# An antibody Fv against human USP19

The target is a domain of human ubiquitin carboxyl-terminal hydrolase 19 (USP19), an enzyme that removes ubiquitin from proteins.

Target sequence: LAFVKNDSYEKGPDSVVVHVYVKEICRDTSRVLFREQDFTLIFQTRDGNFLRLHPGCGPHTTFRWQVKLRNLIEPEQCTFCFTASRIDICLRKRQSQRWGGLE

Starting Fv: VH: QVQLVQSGAEVKKPGSSVKVSCKASAWYFENYAISWVRQAPGQGLEWMGRIFPVWGTANYAQKFQGRVTITADKSTSTAYMELSSLRSEDTAVYYCARTYEEDSSEYYFDYWGQGTTVTVSS VL: QSVLTQPPSASGTPGQRVTISCSGSSSNIGSNYVNWYQQLPGTAPKLLIYDNNERPRGVPDRFSGSKSGTSASLAISGLQSEDEADYYCAAWDDSLSGYVFGGGIKLTVL

This is the structural model for those sequences.
């Protein structure tokens, strides 16, 4: 499992946004998977700063980051986006309640 | 809510090609792979391959390599499977299925289309 | 021949417990998660169990799965007439670089 710098916040009553700060994501080999109470980020990256934190790893290493969520989501309504500087993940809550934390 | 709706039945001659469509909900189409699985009359299930529509990356079962092409159109949330050089043993029901694929060890089909019957006869 | 072996049929009476078996090898069940699919007559398959023993949303807890070595089992307790269907085990096979299904087992409820 990878260590990734991240933050999150609740966006309105129905969503949680997660930012993962890894650059230069290899889009063809990277993805985010959603289930009812977890998500899994699977990625490769050429981000030199990130790779220095993981000795023995390189651009062809596949990294995995899974988060067990505090509450249930609707997997079919969750989204993700790879940008130049980070990965943005939007979780759709199953119930419109405040979580008070991601995990 | 999750739906995969496939095109209608086809009757084909040996040596021709068939292209089956599979329309999915636009929201979740970008988050999952789509696999194609077939079932000959009275027989079991056989995996043919899958595509990740968001990137257009497809992989195929060795048996079908060279005869099958799986594609996707993100703007219409539709996946396609084309099988060429048809033979009578390709007569089957063809299903599309939404695929959860974390890696090879964790791989399953959580929603299925209704199936498309393809009959190959002279 | 199916890569994963299942008996061709099984039967039970309403209210009873039935166990359905699936046998594979180190390249599939031995190394990878087992999944189970139910196919009612004339319909598409439906995911019943994933990751050896997990139930998707909407599948009753009377369905349970287990795995030991290169074999897997699906148990159905409190058998009901609507459980009459074909059941397939499935897993990724490392040697074939592909997804493999059992030959299917027809469950009859007497």
């Amino acid at each position: 499992l990878a260590f990734v710098k991240n933050d999150s916040y609740e966006k309105g009553p129905d969503s949680v946004v997660v930012h993962v700060y890894v650059k230069e994501i290899c889009r063809d080999t990277s993805r985010v998977l959603f289930r009812e109470q977890d998500f899994t980020l699977i990625f490769q990256t050429r981000d030199g700063n990130f790779l220095r934190l993981h000795p023995g790893c390189g651009p062809h290493t596949t990294f995995r980051w899974q988060v067990k969520l505090r509450n249930l989501i609707e997997p079919e309504q969750c989204t993700f986006c790879f940008t130049a500087s980070r990965i943005d993940i939007c979780l759709r809550k199953r119930q419109s309640q405040r979580w008070g934390g991601l995990e | 809510q999750v739906q995969l709706v496939q095109s209608g039945a086809e009757v084909k001659k040996p040596g021709s090609s068939v292209k089956v469509s599979c329309k999915a909900s636009a929201w979740y189409f970008e988050n999952y792979a789509i696999s194609w699985v077939r079932q000959a009359p009275g027989q079991g299930l056989e995996w043919m391959g899958r595509i990740f529509p968001v990137w257009g990356t497809a992989n195929y079962a060795q048996k079908f390599q060279g005869r099958v092409t799986i594609t996707a159109d993100k703007s219409t949330s539709t996946a396609y499977m084309e099988l060429s050089s048809l033979r009578s043993e390709d007569t089957a029901v063809y299903y599309c299925a939404r695929t959860y694929e974390e890696d090879s060890s964790e791989y399953y089909f959580d929603y299925w289309g209704q199936g498309t019957t393809v009959t190959v006869s002279s | 021949q199916s890569v994963l072996t299942q008996p061709p049929s099984a039967s039970g009476t309403p209210g009873q417990r039935v166990t359905i078996s699936c046998s594979g090898s180190s390249s599939n069940i031995g190394s990878n998660y087992v999944n189970w699919y139910q196919q009612l007559p004339g319909t598409a398959p439906k995911l019943l169990i994933y990751d050896n023993n997990e139930r998707p949303r909407g599948v009753p807890d009377r369905f349970s799965g287990s795995k030991s070595g290169t074999s897997a089992s699906l148990a159905i307790s409190g058998l009901q007439s609507e459980d009459e269907a074909d059941y397939y085990c499935a897993a990724w096979d490392d040697s074939l670089s592909g997804y493999v299904f059992g030959g299917g087992i027809k469950l009859t409820v007497l």

The site includes a strand from R31 to R35, where hydrophobic residues lie between two arginines. Nearby, a short helix carries acidic E76 and leads toward T79 and F80.

Antibody residues are marked HC (heavy chain) or LC (light chain), unmarked residues are the target's, and numbering is sequential along each chain. Every structure here is computed, and every judgment of binding rests on a predicted score rather than a measurement.

## CDR-H1 and its neighboring loops

HC W27Q is predicted to destabilize the complex. In the starting Fv, this CDR-H1 tryptophan rests against T79. Glutamine offers less nonpolar surface, which may matter, but the variant cannot be placed reliably on the target.

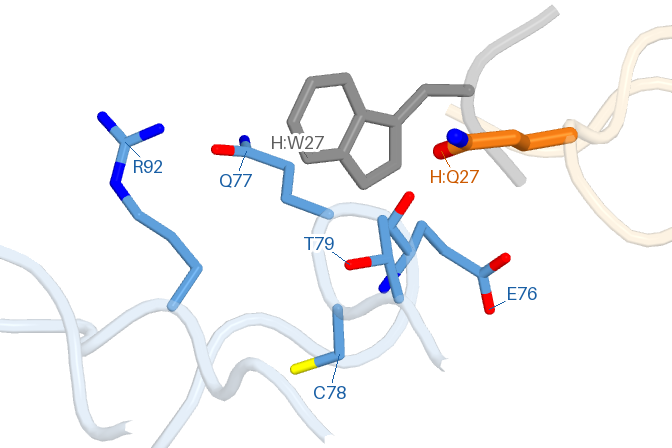
HC W27Q near target E76 to T79, with the old side chain gray, the new one orange and target residues blue. Only one of the repeated predictions is pictured each time, with dashes for its possible hydrogen bonds; the text counts only contacts that most of the models share.

HC W27R + HC E106W is far inferior by the score. It replaces both the ring against T79 and the CDR-H3 carboxylate that forms a salt bridge with R35. Either loss could contribute, and the new geometry is uncertain.

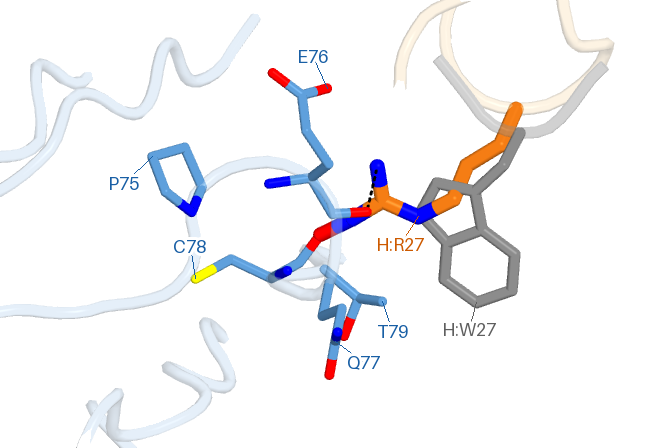
HC W27R near target P75 to T79, with the old binder overlaid on the new pose.

HC W27Y + HC V54I gives stronger predicted binding and becomes the parent sequence. The tyrosine gives up the packing on T79 and only grazes E76. In CDR-H2, where valine has no consistent contact, isoleucine just reaches R27, D28 and S30. Such light contacts do not explain the gain, and neither edit can be credited alone.

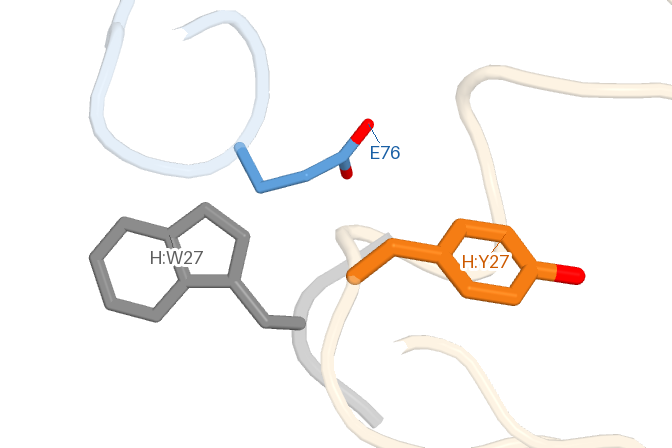
HC W27Y beside target E76, with the old binder overlaid on the new pose.

## The tyrosines facing E76 and R35

HC Y27W + HC Y108F is predicted to destabilize the complex greatly. In the parent sequence, HC Y27 brushes E76, while HC Y108 in CDR-H3 hydrogen-bonds to R35. Phenylalanine keeps the ring but lacks the hydroxyl, a plausible cost, though there is no dependable model of the new interface.

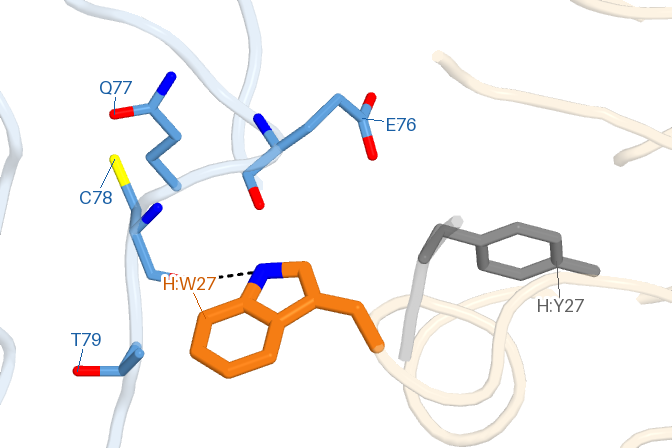
HC Y27W with target E76, Q77, C78 and T79.

With HC Y27W + HC Y108W, predicted binding is much weaker. Tryptophan is bulkier than tyrosine, and its side chain has no oxygen to accept a hydrogen bond from R35. Where the two new rings sit is unresolved.

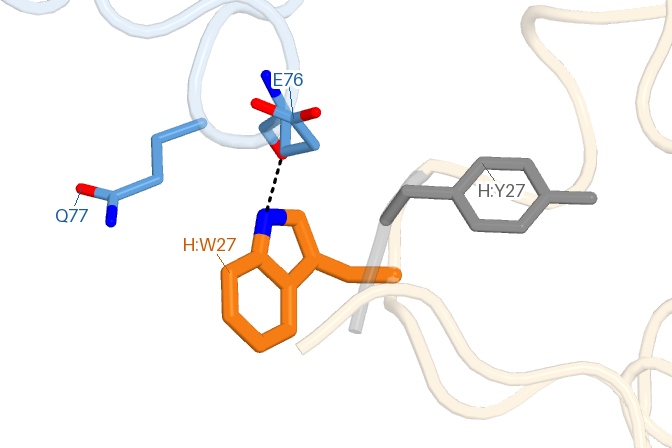
HC Y27W near target E76 and Q77, with the old binder superimposed on the new pose.

HC Y27W + HC Y108H is far inferior by the score, again without a trustworthy placement. Histidine can accept a hydrogen bond but may be too short to reach R35. All three variants share HC Y27W, so none isolates HC position 108. Still, the starting Fv docks with HC W27, which suggests that losing HC Y108 contributes.

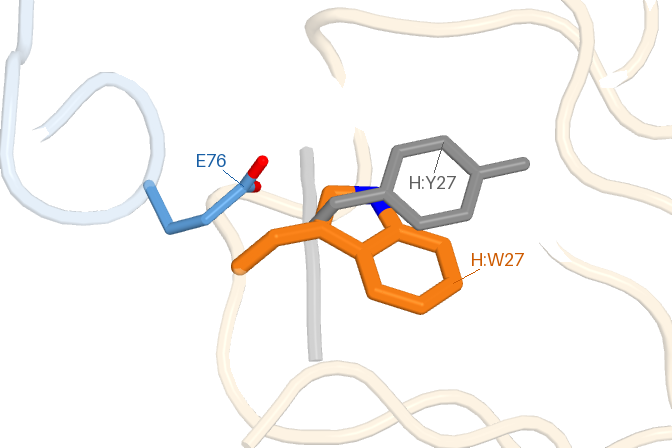
HC Y27W beside target E76.

## CDR-H2 at R31

HC F52I is predicted to stabilize the complex and is carried forward. Both side chains lie against R31, so the contact changes are elsewhere. HC Y28 gains packing with Q77 and C78, and HC I54 with F80. Meanwhile HC N31 loses a hydrogen bond to the V32 backbone, and HC Y32 leaves L33. The smaller side chain may let the loops settle toward the Q77 to F80 stretch.

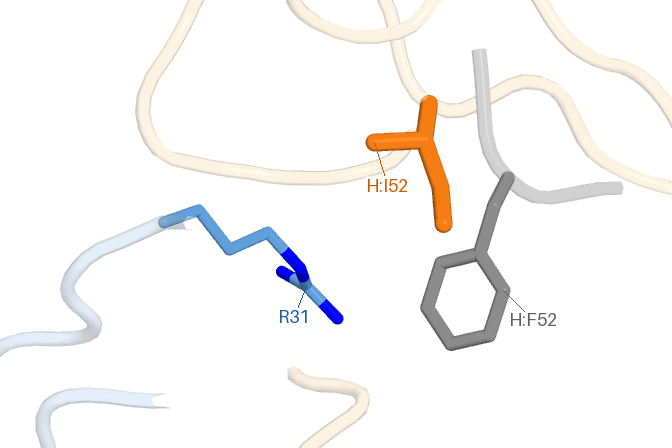
HC F52I beside target R31.

## CDR-H3 and the start of CDR-H1

HC A26S + HC Y108Q makes predicted binding much weaker. The alanine only skims E76, whereas the tyrosine bonds to R35, and flexible glutamine may be a poor substitute for a hydroxyl held on a rigid ring. The new contacts are uncertain, but this loss occurs with HC Y27 intact, adding to the case for HC Y108.

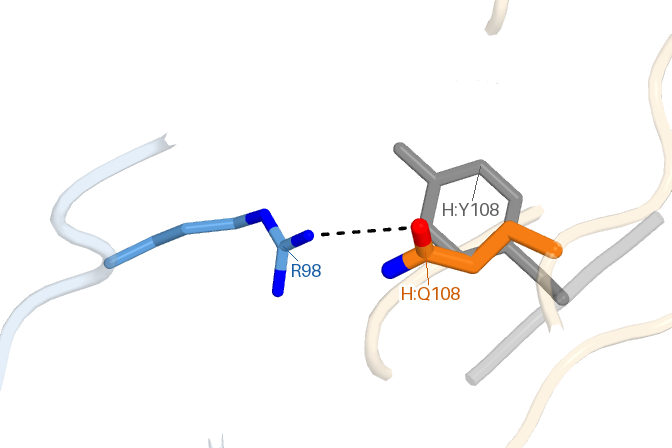
HC Y108Q with target R98, the old binder overlaid on the new pose.

HC R98Y + HC Y111K is predicted to destabilize the complex severely. In the parent sequence, HC R98 forms a salt bridge with E76, which HC Y111 touches lightly. No convincing pose emerges, suggesting that a positive charge at the other end of CDR-H3 does not replace that pairing.

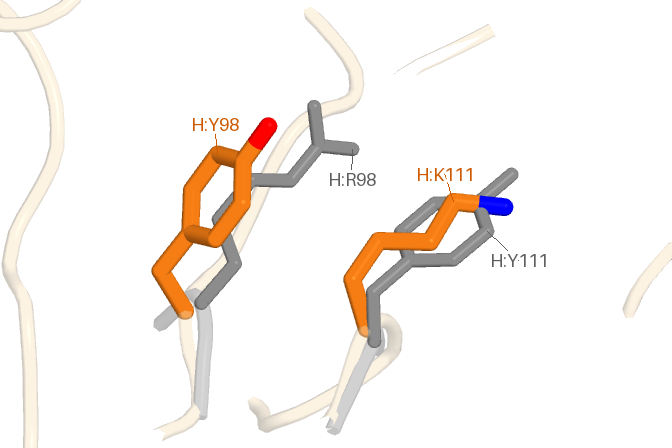
HC R98Y + HC Y111K, with the old binder overlaid on the new pose and no target residue near enough to draw.

HC A26R + HC Y100L is far inferior by the score. Leucine replaces a ring that lies across L33 and R35, while arginine adds bulk where alanine just meets E76. Lost packing or crowding could be responsible, but the model is too uncertain to distinguish them.

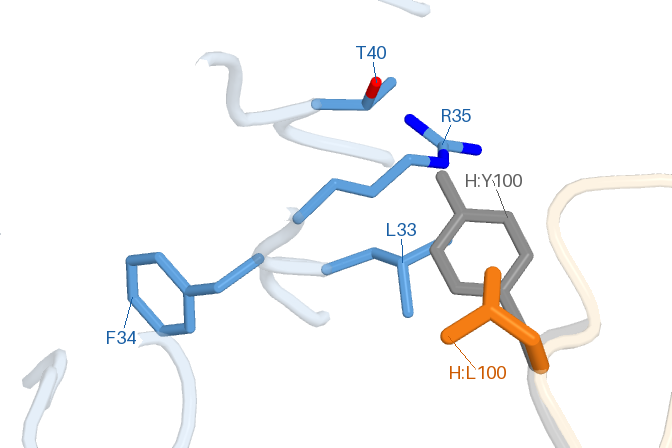
HC Y100L with target L33, F34, R35 and T40.

HC A26G + HC E102Q is superior by the score, and both edits join the parent sequence. The contacts offer no explanation: glycine still skims E76, and glutamine lies against L33, T40 and R64 as glutamate does. Glycine may relax the loop, or a neutral amide may be easier to bury beside L33, but the edits are not tested separately.

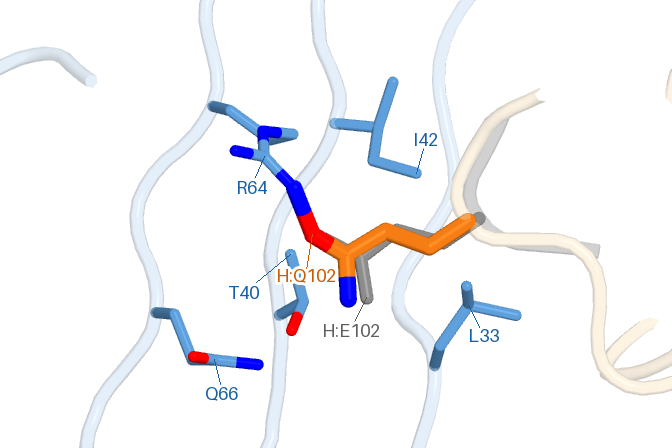
HC E102Q among target L33, T40, I42, R64 and Q66.

## Around the R31 to R35 strand

For HC W55N, predicted binding is weaker. This CDR-H2 tryptophan covers D28 through R31 and hydrogen-bonds to the S30 backbone, whereas asparagine makes only a hydrogen bond to the D28 backbone. HC Y28 also loses E76 and Q77, and HC I54 loses R31. A small polar group apparently cannot make up for the broad ring.

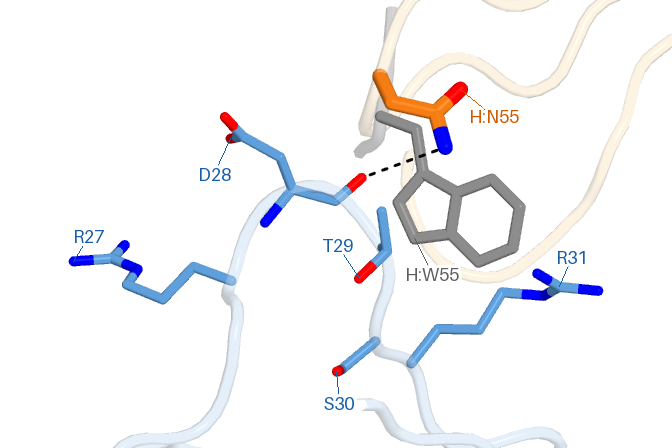
HC W55N along target R27 to R31.

HC I54Y + LC R57D is predicted to destabilize the complex sharply. Tyrosine keeps the F80 contact and trades R31 for packing and a backbone hydrogen bond at F82, while HC Y28 loses E76 and C78. In CDR-L2, aspartate removes the arginine's unfavorable proximity to R94, but forfeits its salt bridge with E74 and puts a negative charge near E36. The charge reversal is a plausible cause, although the heavy-chain shift may also count.

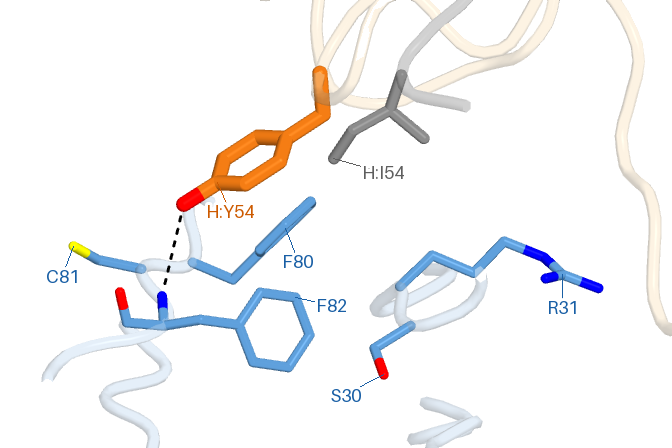
HC I54Y with target S30, R31 and F80 to F82.

HC Q102W is inferior by the score. Tryptophan stays against R64 but exchanges L33 and T40 for I42. Its neighbors gain contacts, including a hydrogen bond from HC Y100 to T40 and a salt bridge from HC E106 to R64, so the contacts do not readily explain the decline. The ring may be too bulky here.

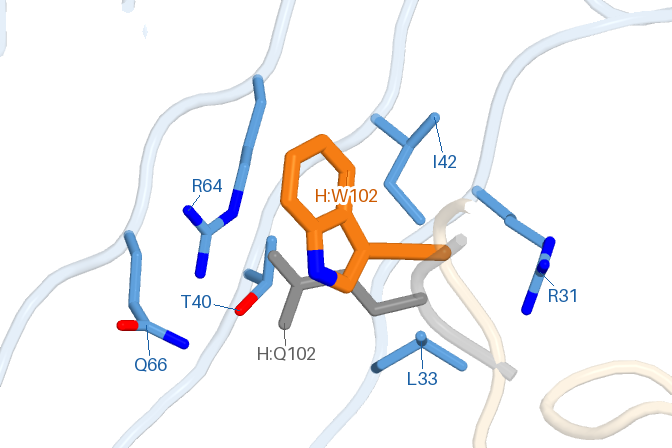
HC Q102W among target L33, T40, I42 and R64.

## The whole interface

The best design carries HC A26G + HC W27Y + HC F52I + HC V54I + HC E102Q. It is far superior to the starting Fv by the score, and its interface is predicted with moderate confidence.

Final Fv: VH: QVQLVQSGAEVKKPGSSVKVSCKASGYYFENYAISWVRQAPGQGLEWMGRIIPIWGTANYAQKFQGRVTITADKSTSTAYMELSSLRSEDTAVYYCARTYEQDSSEYYFDYWGQGTTVTVSS VL: QSVLTQPPSASGTPGQRVTISCSGSSSNIGSNYVNWYQQLPGTAPKLLIYDNNERPRGVPDRFSGSKSGTSASLAISGLQSEDEADYYCAAWDDSLSGYVFGGGIKLTVL

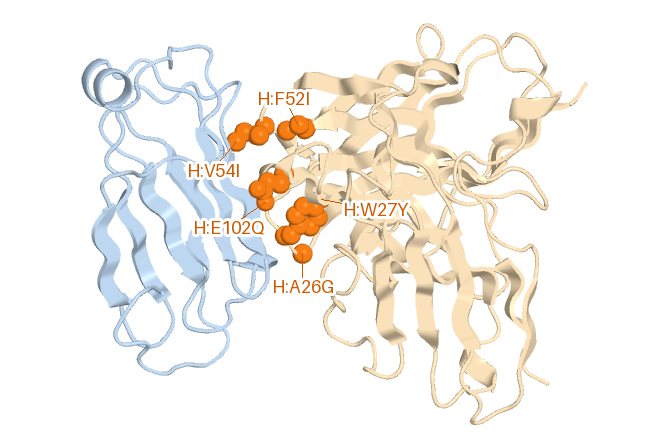
The final complex, with the target pale blue, the binder pale orange and side chains that differ from the start as orange spheres.

The predictions favor matching the target's charges. R35 pairs with acidic HC E106 and LC D51, hydrogen-bonds to HC Y108 and shares the ring of HC Y100 with L33. E76 pairs with HC R98, and E74 with LC R57. Support for these positions comes from modelled contacts and paired edits, with LC D51 never varied.

For packing, they favor a broad aromatic at HC 55 over D28 to R31, and isoleucine over phenylalanine at HC 52. Glutamine is preferred to tryptophan at HC 102. Glycine at HC 26, tyrosine at HC 27 and isoleucine at HC 54 are favored only as parts of pairs. HC Y28 is never edited, but its packing along E76 to T79 tends to accompany stronger predicted binding.

The predictions argue against shrinking HC W55 or adding bulk at HC 102 and, less directly, against replacing HC Y100 or HC Y108 or removing the charges that form the salt bridges.